Engineer: The target is a DUF6922 domain-containing protein from Candidatus Altarchaeales: MKQRAKGNLPEDFRKYFWDCEFDELIMEKYPKFIAERILCFGNIKEIKWLLTKLNKDMFLKISTTSRRLDERTKNFWKIYFQNE

The starting nanobody, numbered sequentially along its chain, is: QVQLQESGGGLVQAGGSLRLSCAASGGTISDYPMAWFRQAPGKAREFAAGIRRKDGRTDYEDSVKGRFTISRDNAKNTMYLQMNSLKPEDTAVYYCAAAEGLSLIERIAGGYRIYWGKGTQVTVSS

Analyst: Every structure and binding outcome here comes from computational prediction, and none is measured.

Engineer: How does I51P+G110Y change affinity for the target?

Analyst: It is predicted to raise it, so this becomes the working design. In CDR2, Pro51 grazes target Trp18, whereas Ile51 has no steady contact. Position 110 in CDR3 has none before or after. Binder Arg52 trades its salt bridge with target Glu21 for packing on Arg14, and binder Arg57 no longer sits near that like charge. Neither substitution can be credited alone.

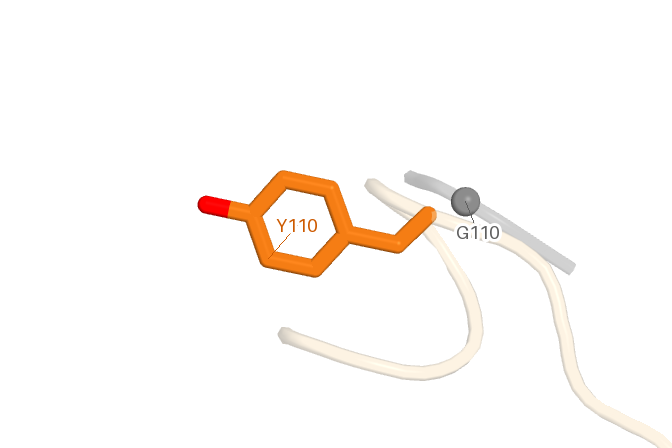
G110Y is shown with the old side chain gray and the new one orange; target residues, blue in close-ups, are too distant to draw here. Only one of the repeated predictions is pictured each time, with dashes for its possible hydrogen bonds; the description keeps to bonds found in a majority of the models.

Engineer: Hypothetically, would A97K make binding worse or better?

Analyst: Far worse, by prediction. Ala97 in CDR3 lightly touches target Trp18, and with lysine the binder cannot be placed confidently. A long, charged side chain probably has no room beside that ring.

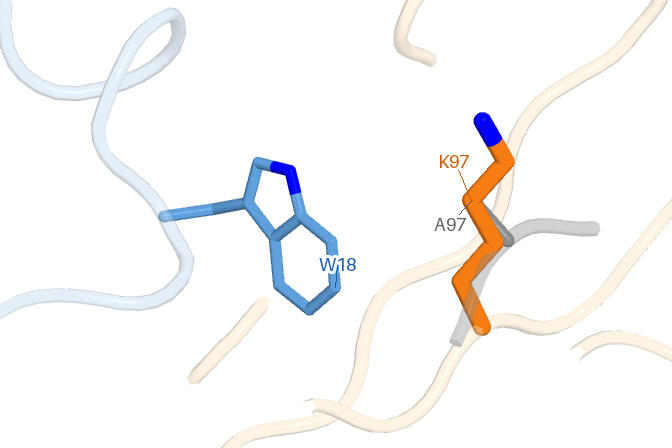
A97K is shown with target Trp18.

Engineer: Is complex formation favoured or disfavoured by A99I?

Analyst: Neither, in the predictions, so Ala99 stays. This CDR3 alanine rests on target Asp19, and isoleucine reaches Trp18 as well. Elsewhere, binder Arg53 replaces Arg52 against target Arg14, and binder Leu104 leaves target Glu24, so gains and losses may cancel.

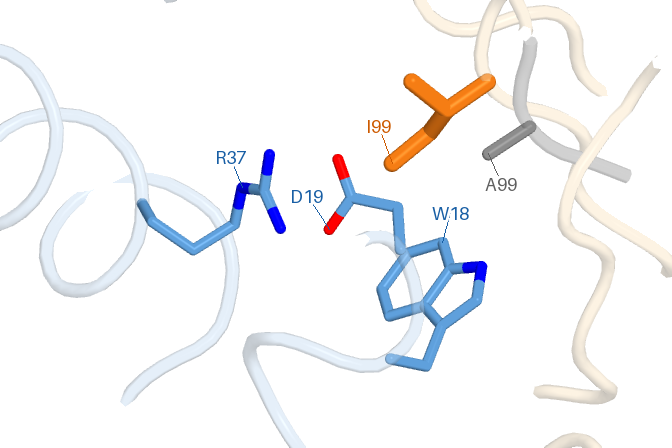
A99I is shown with target Trp18, Asp19 and Arg37.

Engineer: Does K54Y+A99V+I114L push affinity up or down?

Analyst: Up, as modelled, and all three enter the working design. In CDR2, Lys54 meets target Glu21, while Tyr54 also covers Cys20. In CDR3, Val99 adds target Trp18 to its Asp19 contact, and position 114 shifts from target Trp18 to Phe41. Binder Pro33 and Arg53 gain backbone hydrogen bonds with target Trp18, though binder Arg107 loses its bond to the target's Asp19 backbone. Together, the changes seem to fit this target loop more closely.

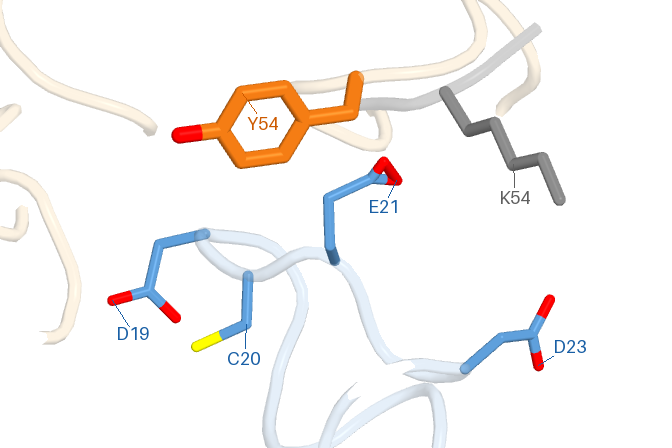
K54Y is shown with target Asp19, Cys20, Glu21 and Asp23.

Engineer: Would P51G+D59I+Y112R bind more weakly than the working design, or more strongly?

Analyst: Much more weakly, the predictions suggest, with no reliable bound arrangement. In the working design, Pro51 brushes target Trp18, and binder Asp59 brushes target Arg14 and Lys15. Tyr112 in CDR3 lies against target Phe33 and Arg68, with a backbone hydrogen bond to the latter. Arginine would replace that aromatic surface with a positive charge near another, although the two CDR2 substitutions could also be responsible.

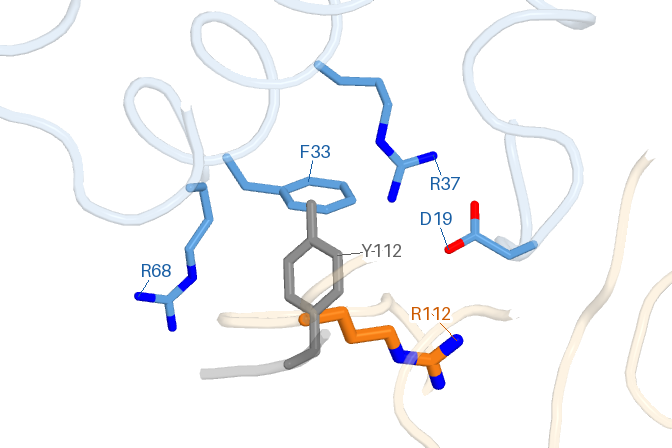
Y112R is shown with target Asp19, Phe33, Arg37 and Arg68.

Engineer: Would you expect Y54D+I108A to help the binder engage?

Analyst: No, predicted engagement is about the same, and neither is kept. Binder Asp54 gives up target Cys20 and sits near the like charge of Glu21, but gains a salt bridge with target Arg14 and a hydrogen bond to the Phe22 backbone. These polar contacts may compensate for the lost ring. In CDR3, Ala108 still reaches target Tyr30, as isoleucine does.

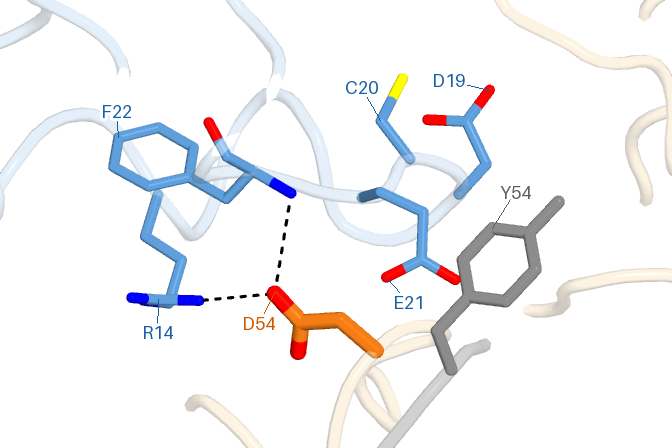
Y54D is shown with target Arg14, Asp19, Cys20, Glu21 and Phe22.

Engineer: What does M34I do to affinity?

Analyst: It is expected to raise it, and Ile34 joins the working design. Either side chain at this CDR1 position only skims target Trp18. Framework Arg45 gains a backbone hydrogen bond to target Asn43, but the local contacts don't explain the improvement. The branched isoleucine may help settle the binder's own structure.

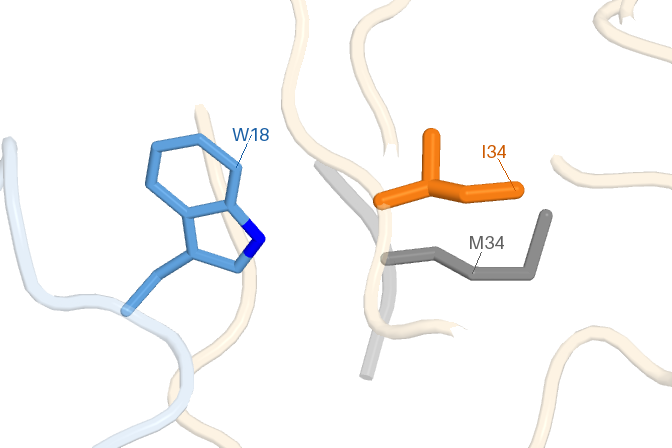
M34I is shown with target Trp18.

Engineer: Would Y54K make this a worse binder or a better one?

Analyst: Worse, as computed, so Tyr54 stays. The tyrosine spreads across target Asp19, Cys20 and Glu21, whereas lysine hardly reaches Glu21 and forms no salt bridge despite the nearby acids. Binder Arg53 picks up target Cys20 and Glu21, apparently without making up the loss. This reversal suggests that K54Y contributes to the earlier gain.

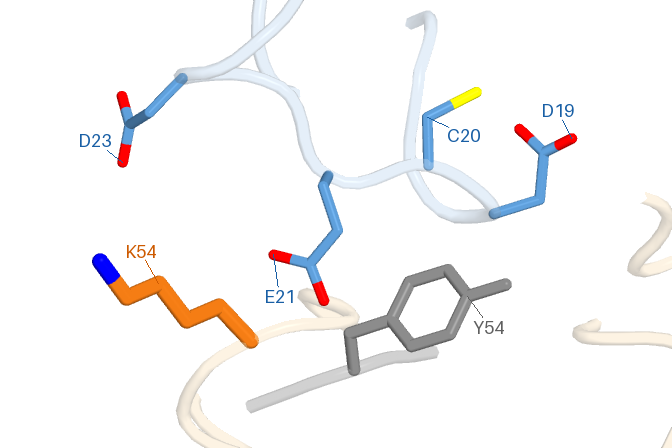
Y54K is shown with target Asp19, Cys20, Glu21 and Asp23.

Engineer: Does P33D+Y54S favour or disfavour the complex?

Analyst: It strongly disfavours it in the predictions. Binder Ser54 hydrogen-bonds to target Arg14 but loses the tyrosine's packing along Asp19 to Glu21. In CDR1, Asp33 retains proline's backbone hydrogen bond to target Trp18 and its contact with Asp19, which brings two acids together. Binder Arg45 also loses its bond to target Asn43. Repulsion and lost packing are both plausible causes, and this design can't separate them.

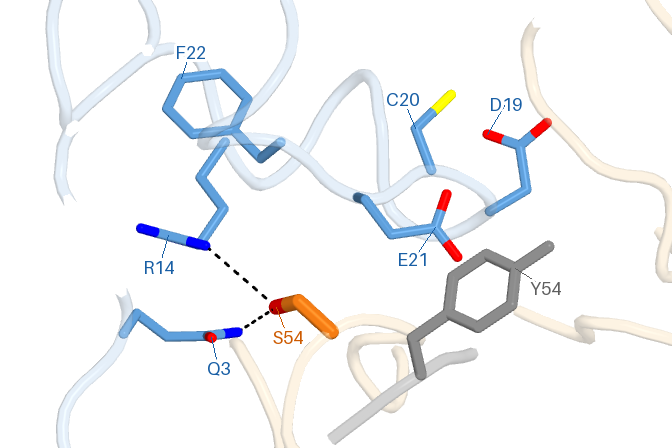
Y54S is shown with target Gln3, Arg14, Asp19, Cys20, Glu21 and Phe22.

Engineer: In your opinion, does A109V move affinity up or down?

Analyst: In neither direction, as modelled, so it isn't kept. Neither alanine nor valine at this CDR3 position holds a contact with the target. Binder Arg45 gains a hydrogen bond to the backbone of target Cys40, without evident benefit.

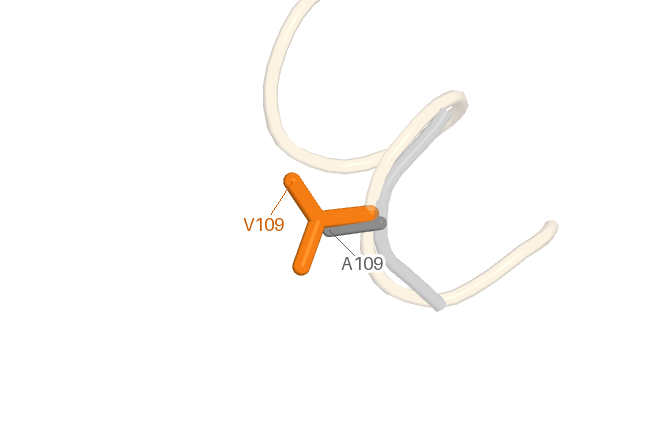
A109V is shown with no target residue near enough to draw.

Engineer: Would Y54K+A109V+G111E be a weaker or stronger binder than the working design?

Analyst: Weaker, according to the predictions. In CDR3, Glu111 forms a salt bridge with target Arg68, which Gly111 only grazes, and binder Val109 stays clear of the target. Binder Lys54, however, keeps only target Glu21, losing Asp19 and Cys20. Given the result for Y54K alone, that is the likely cost, and the new salt bridge doesn't rescue the design.

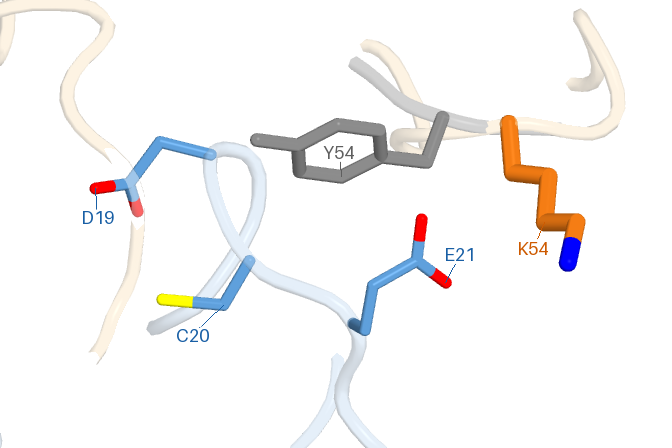
Y54K is shown with target Asp19, Cys20 and Glu21.

Engineer: Should R113D help the binder engage the target?

Analyst: No, modelled engagement seems unaffected, and Arg113 remains. This CDR3 arginine has no lasting target contact. Aspartate forms a salt bridge with target Arg67, and binder Tyr112 gains a backbone hydrogen bond to the same residue. Pairing charges means giving up some of their contact with water, which may offset the attraction.

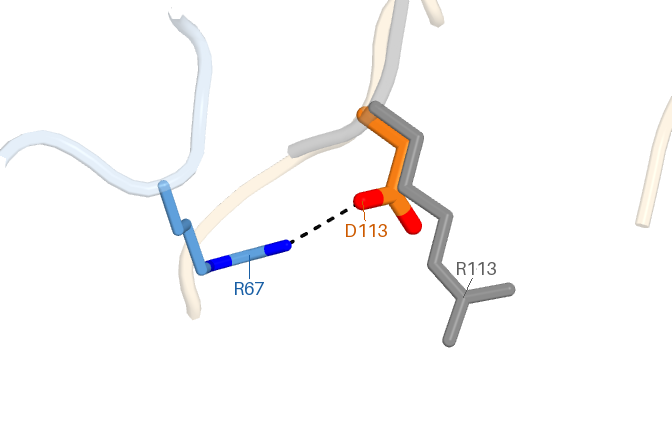
R113D is shown with target Arg67.

Engineer: How is affinity affected by P51I+Y54W+L114V?

Analyst: It is predicted to fall sharply, and no convincing complex emerges. Before the change, binder Pro51 skims target Trp18, binder Tyr54 covers target Asp19 to Glu21, and binder Leu114 meets target Cys40, Phe41 and Arg68. Tryptophan may be too bulky, valine too short, or proline needed to shape CDR2. The cause remains unresolved.

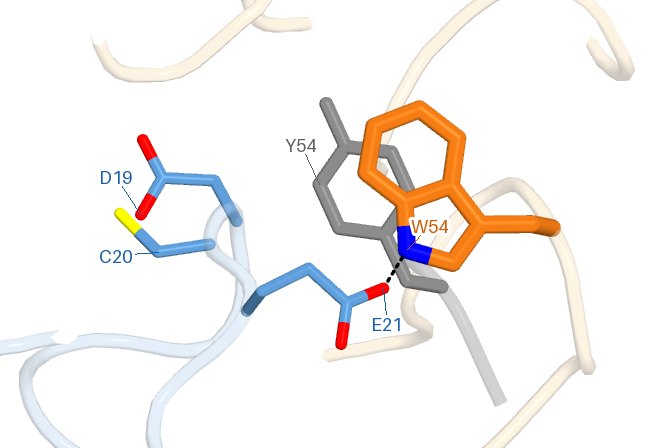
Y54W is shown with target Asp19, Cys20 and Glu21.

Engineer: Would binding be worse or better with A109V+R113D?

Analyst: Neither, by prediction, matching each substitution alone, so the working design stands. Binder Val109 again finds no partner, and binder Asp113 again pairs with target Arg67. Binder Tyr112 gains its backbone bond to that arginine, while binder Tyr54 slips off target Asp19.

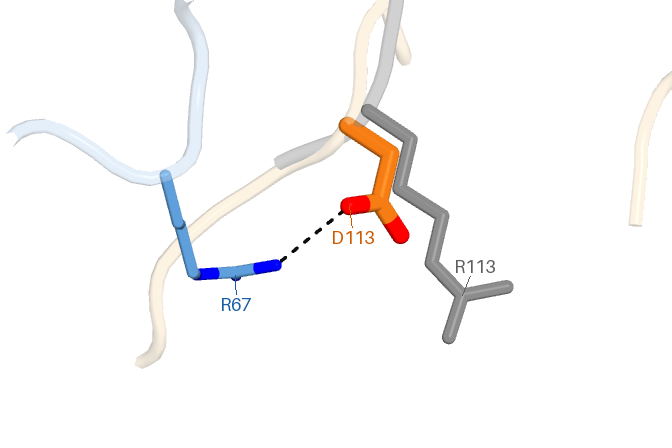
R113D is shown beside target Arg67.

Engineer: Is complex formation favoured or disfavoured by I34L+P51R+R52L?

Analyst: Heavily disfavoured, as computed, with no dependable placement of the binder. Its Ile34 and Pro51 both lie at the edge of target Trp18, and its Arg52 rests against target Arg14 despite their like charges. A large, charged residue at 51 might disrupt the surface that receives Trp18, but there are no trustworthy new contacts to check this against.

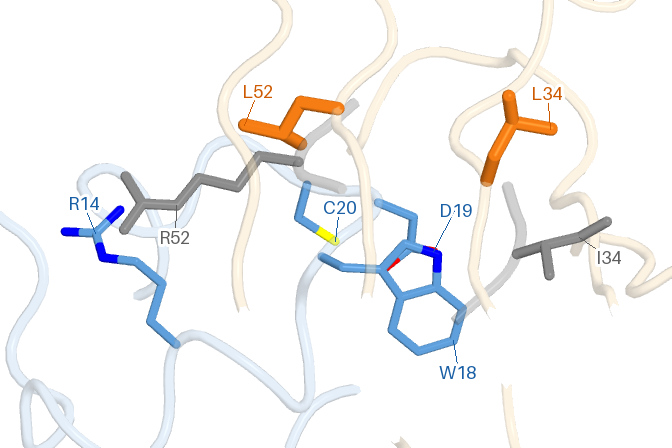
R52L and I34L are shown with target Arg14, Trp18, Asp19 and Cys20.

Engineer: Which way does R53K+D59R+Y112S push affinity?

Analyst: Far down, in the predictions, leaving the bound geometry uncertain. Binder Arg53 normally pairs backbone to backbone with target Trp18 and leans on Asp19, and lysine at least preserves its charge. Binder Arg59 would bring positive charge near target Arg14 and Lys15, while binder Ser112 removes the ring lying on target Phe33 and Arg68. Any of the three could contribute.

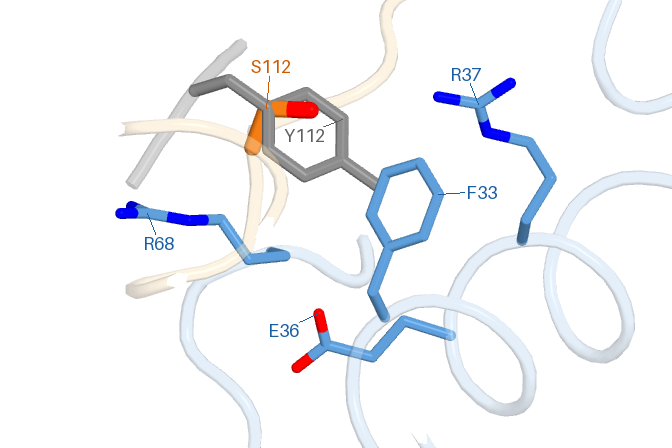
Y112S is shown with target Phe33, Glu36, Arg37 and Arg68.

Engineer: Would L114I bind more weakly or more strongly than the working design?

Analyst: Roughly equally, as predicted, so Leu114 stays. Both isomers pack against target Cys40, Phe41 and Arg68, suggesting that this patch accepts either branching pattern. That also makes I114L an unlikely source of the earlier gain.

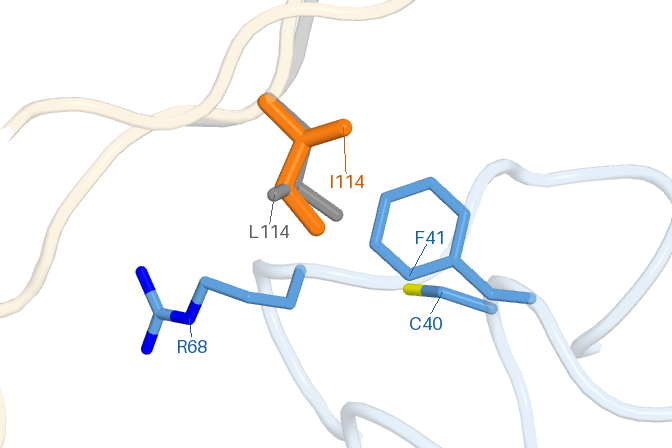
L114I is shown with target Cys40, Phe41 and Arg68.

Engineer: Do you expect R52S+I108L+Y112R to help engagement?

Analyst: No, it is expected to hinder it severely, and the binder finds no credible position. The substitutions alter binder Arg52 on target Arg14, binder Ile108 on target Tyr30, and binder Tyr112 on target Phe33 and Arg68. Every design replacing Tyr112 fares far worse, which points to its ring, though other substitutions always accompany that change.

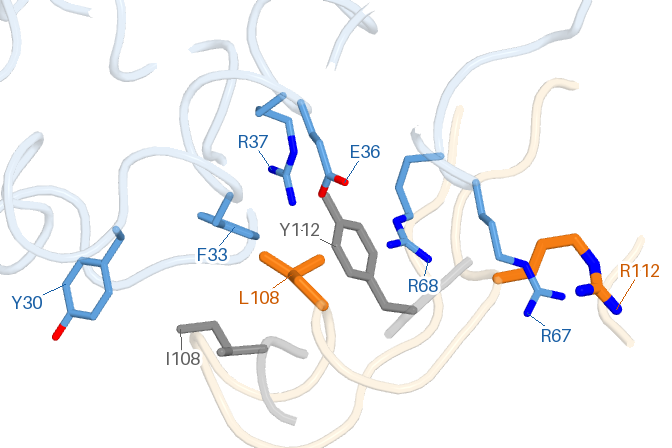
Y112R and I108L are laid onto the earlier design's pose, with target Tyr30, Phe33, Glu36, Arg37, Arg67 and Arg68.

Engineer: How does G111Y change affinity?

Analyst: Predicted affinity is essentially unchanged, and Gly111 is retained. The glycine brushes target Arg68, while tyrosine makes no consistent contact, so its bulk seems to go unused. Among the shifts elsewhere, binder Tyr112 gains a hydrogen bond to target Glu36, and binder Leu104 leaves target Phe33.

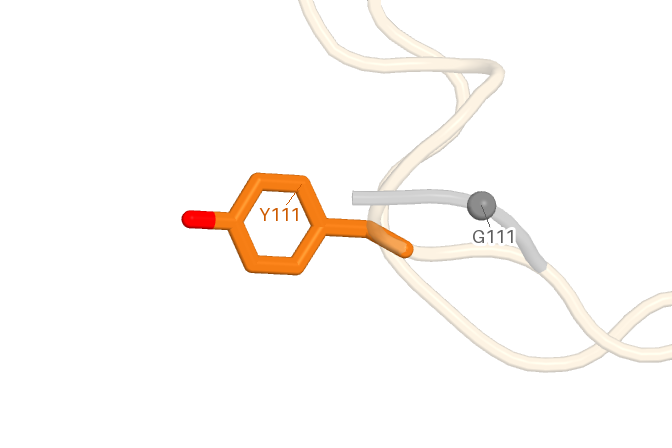
G111Y is shown with the old binder laid onto the new pose and no target residue close enough to draw.

Engineer: Which design is best overall?

Analyst: The working design carrying M34I+I51P+K54Y+A99V+G110Y+I114L. It is predicted to bind far better than the starting nanobody, and its interface is modelled with confidence. Its sequence is: QVQLQESGGGLVQAGGSLRLSCAASGGTISDYPIAWFRQAPGKAREFAAGPRRYDGRTDYEDSVKGRFTISRDNAKNTMYLQMNSLKPEDTAVYYCAAVEGLSLIERIAYGYRLYWGKGTQVTVSS

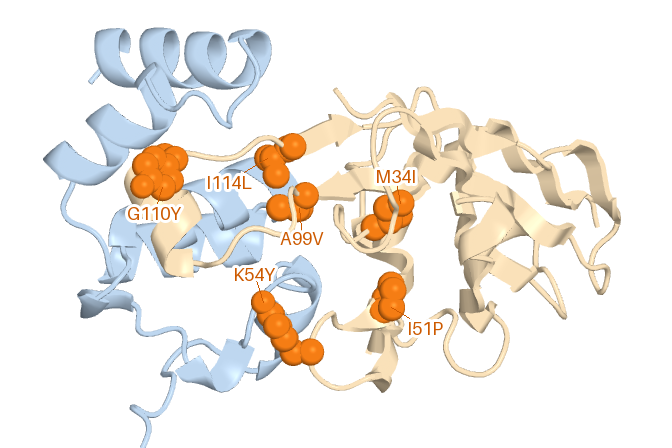
The whole final complex is shown with the target pale blue, the binder pale orange and the side chains that differ from the start as orange spheres.

Engineer: What does this target want from a binder?

Analyst: The predictions favour a hydrophobic surround for target Trp18, built from binder Ala35, Phe37, Ala97 and Val99, with backbone hydrogen bonds from binder Pro33 and Arg53. Target Phe41 meets binder Phe37, Val99, Trp116 and either leucine or isoleucine at 114. Binder Leu104, Ile108 and Tyr112 cover target Tyr30 and Phe33, while salt bridges join binder Arg107 to target Asp19 and binder Glu61 to target Lys15. Many of these roles are inferred from contacts alone.

On the binder, the predictions prefer isoleucine to methionine at 34, and tyrosine to lysine at 54, where the ring spans target Asp19 to Glu21. Aspartate at 54 does about as well as tyrosine when accompanied by I108A. They show no benefit from extra bulk at 109 or 111, or from a salt bridge at 113.

They argue most directly against lysine at 97, which probably needs to stay small. Less certainly, because the evidence comes from combined substitutions, they favour keeping binder Pro33, Pro51, Arg52 and the aromatic Tyr112, and avoiding serine or tryptophan at 54 and isoleucine or arginine at 59.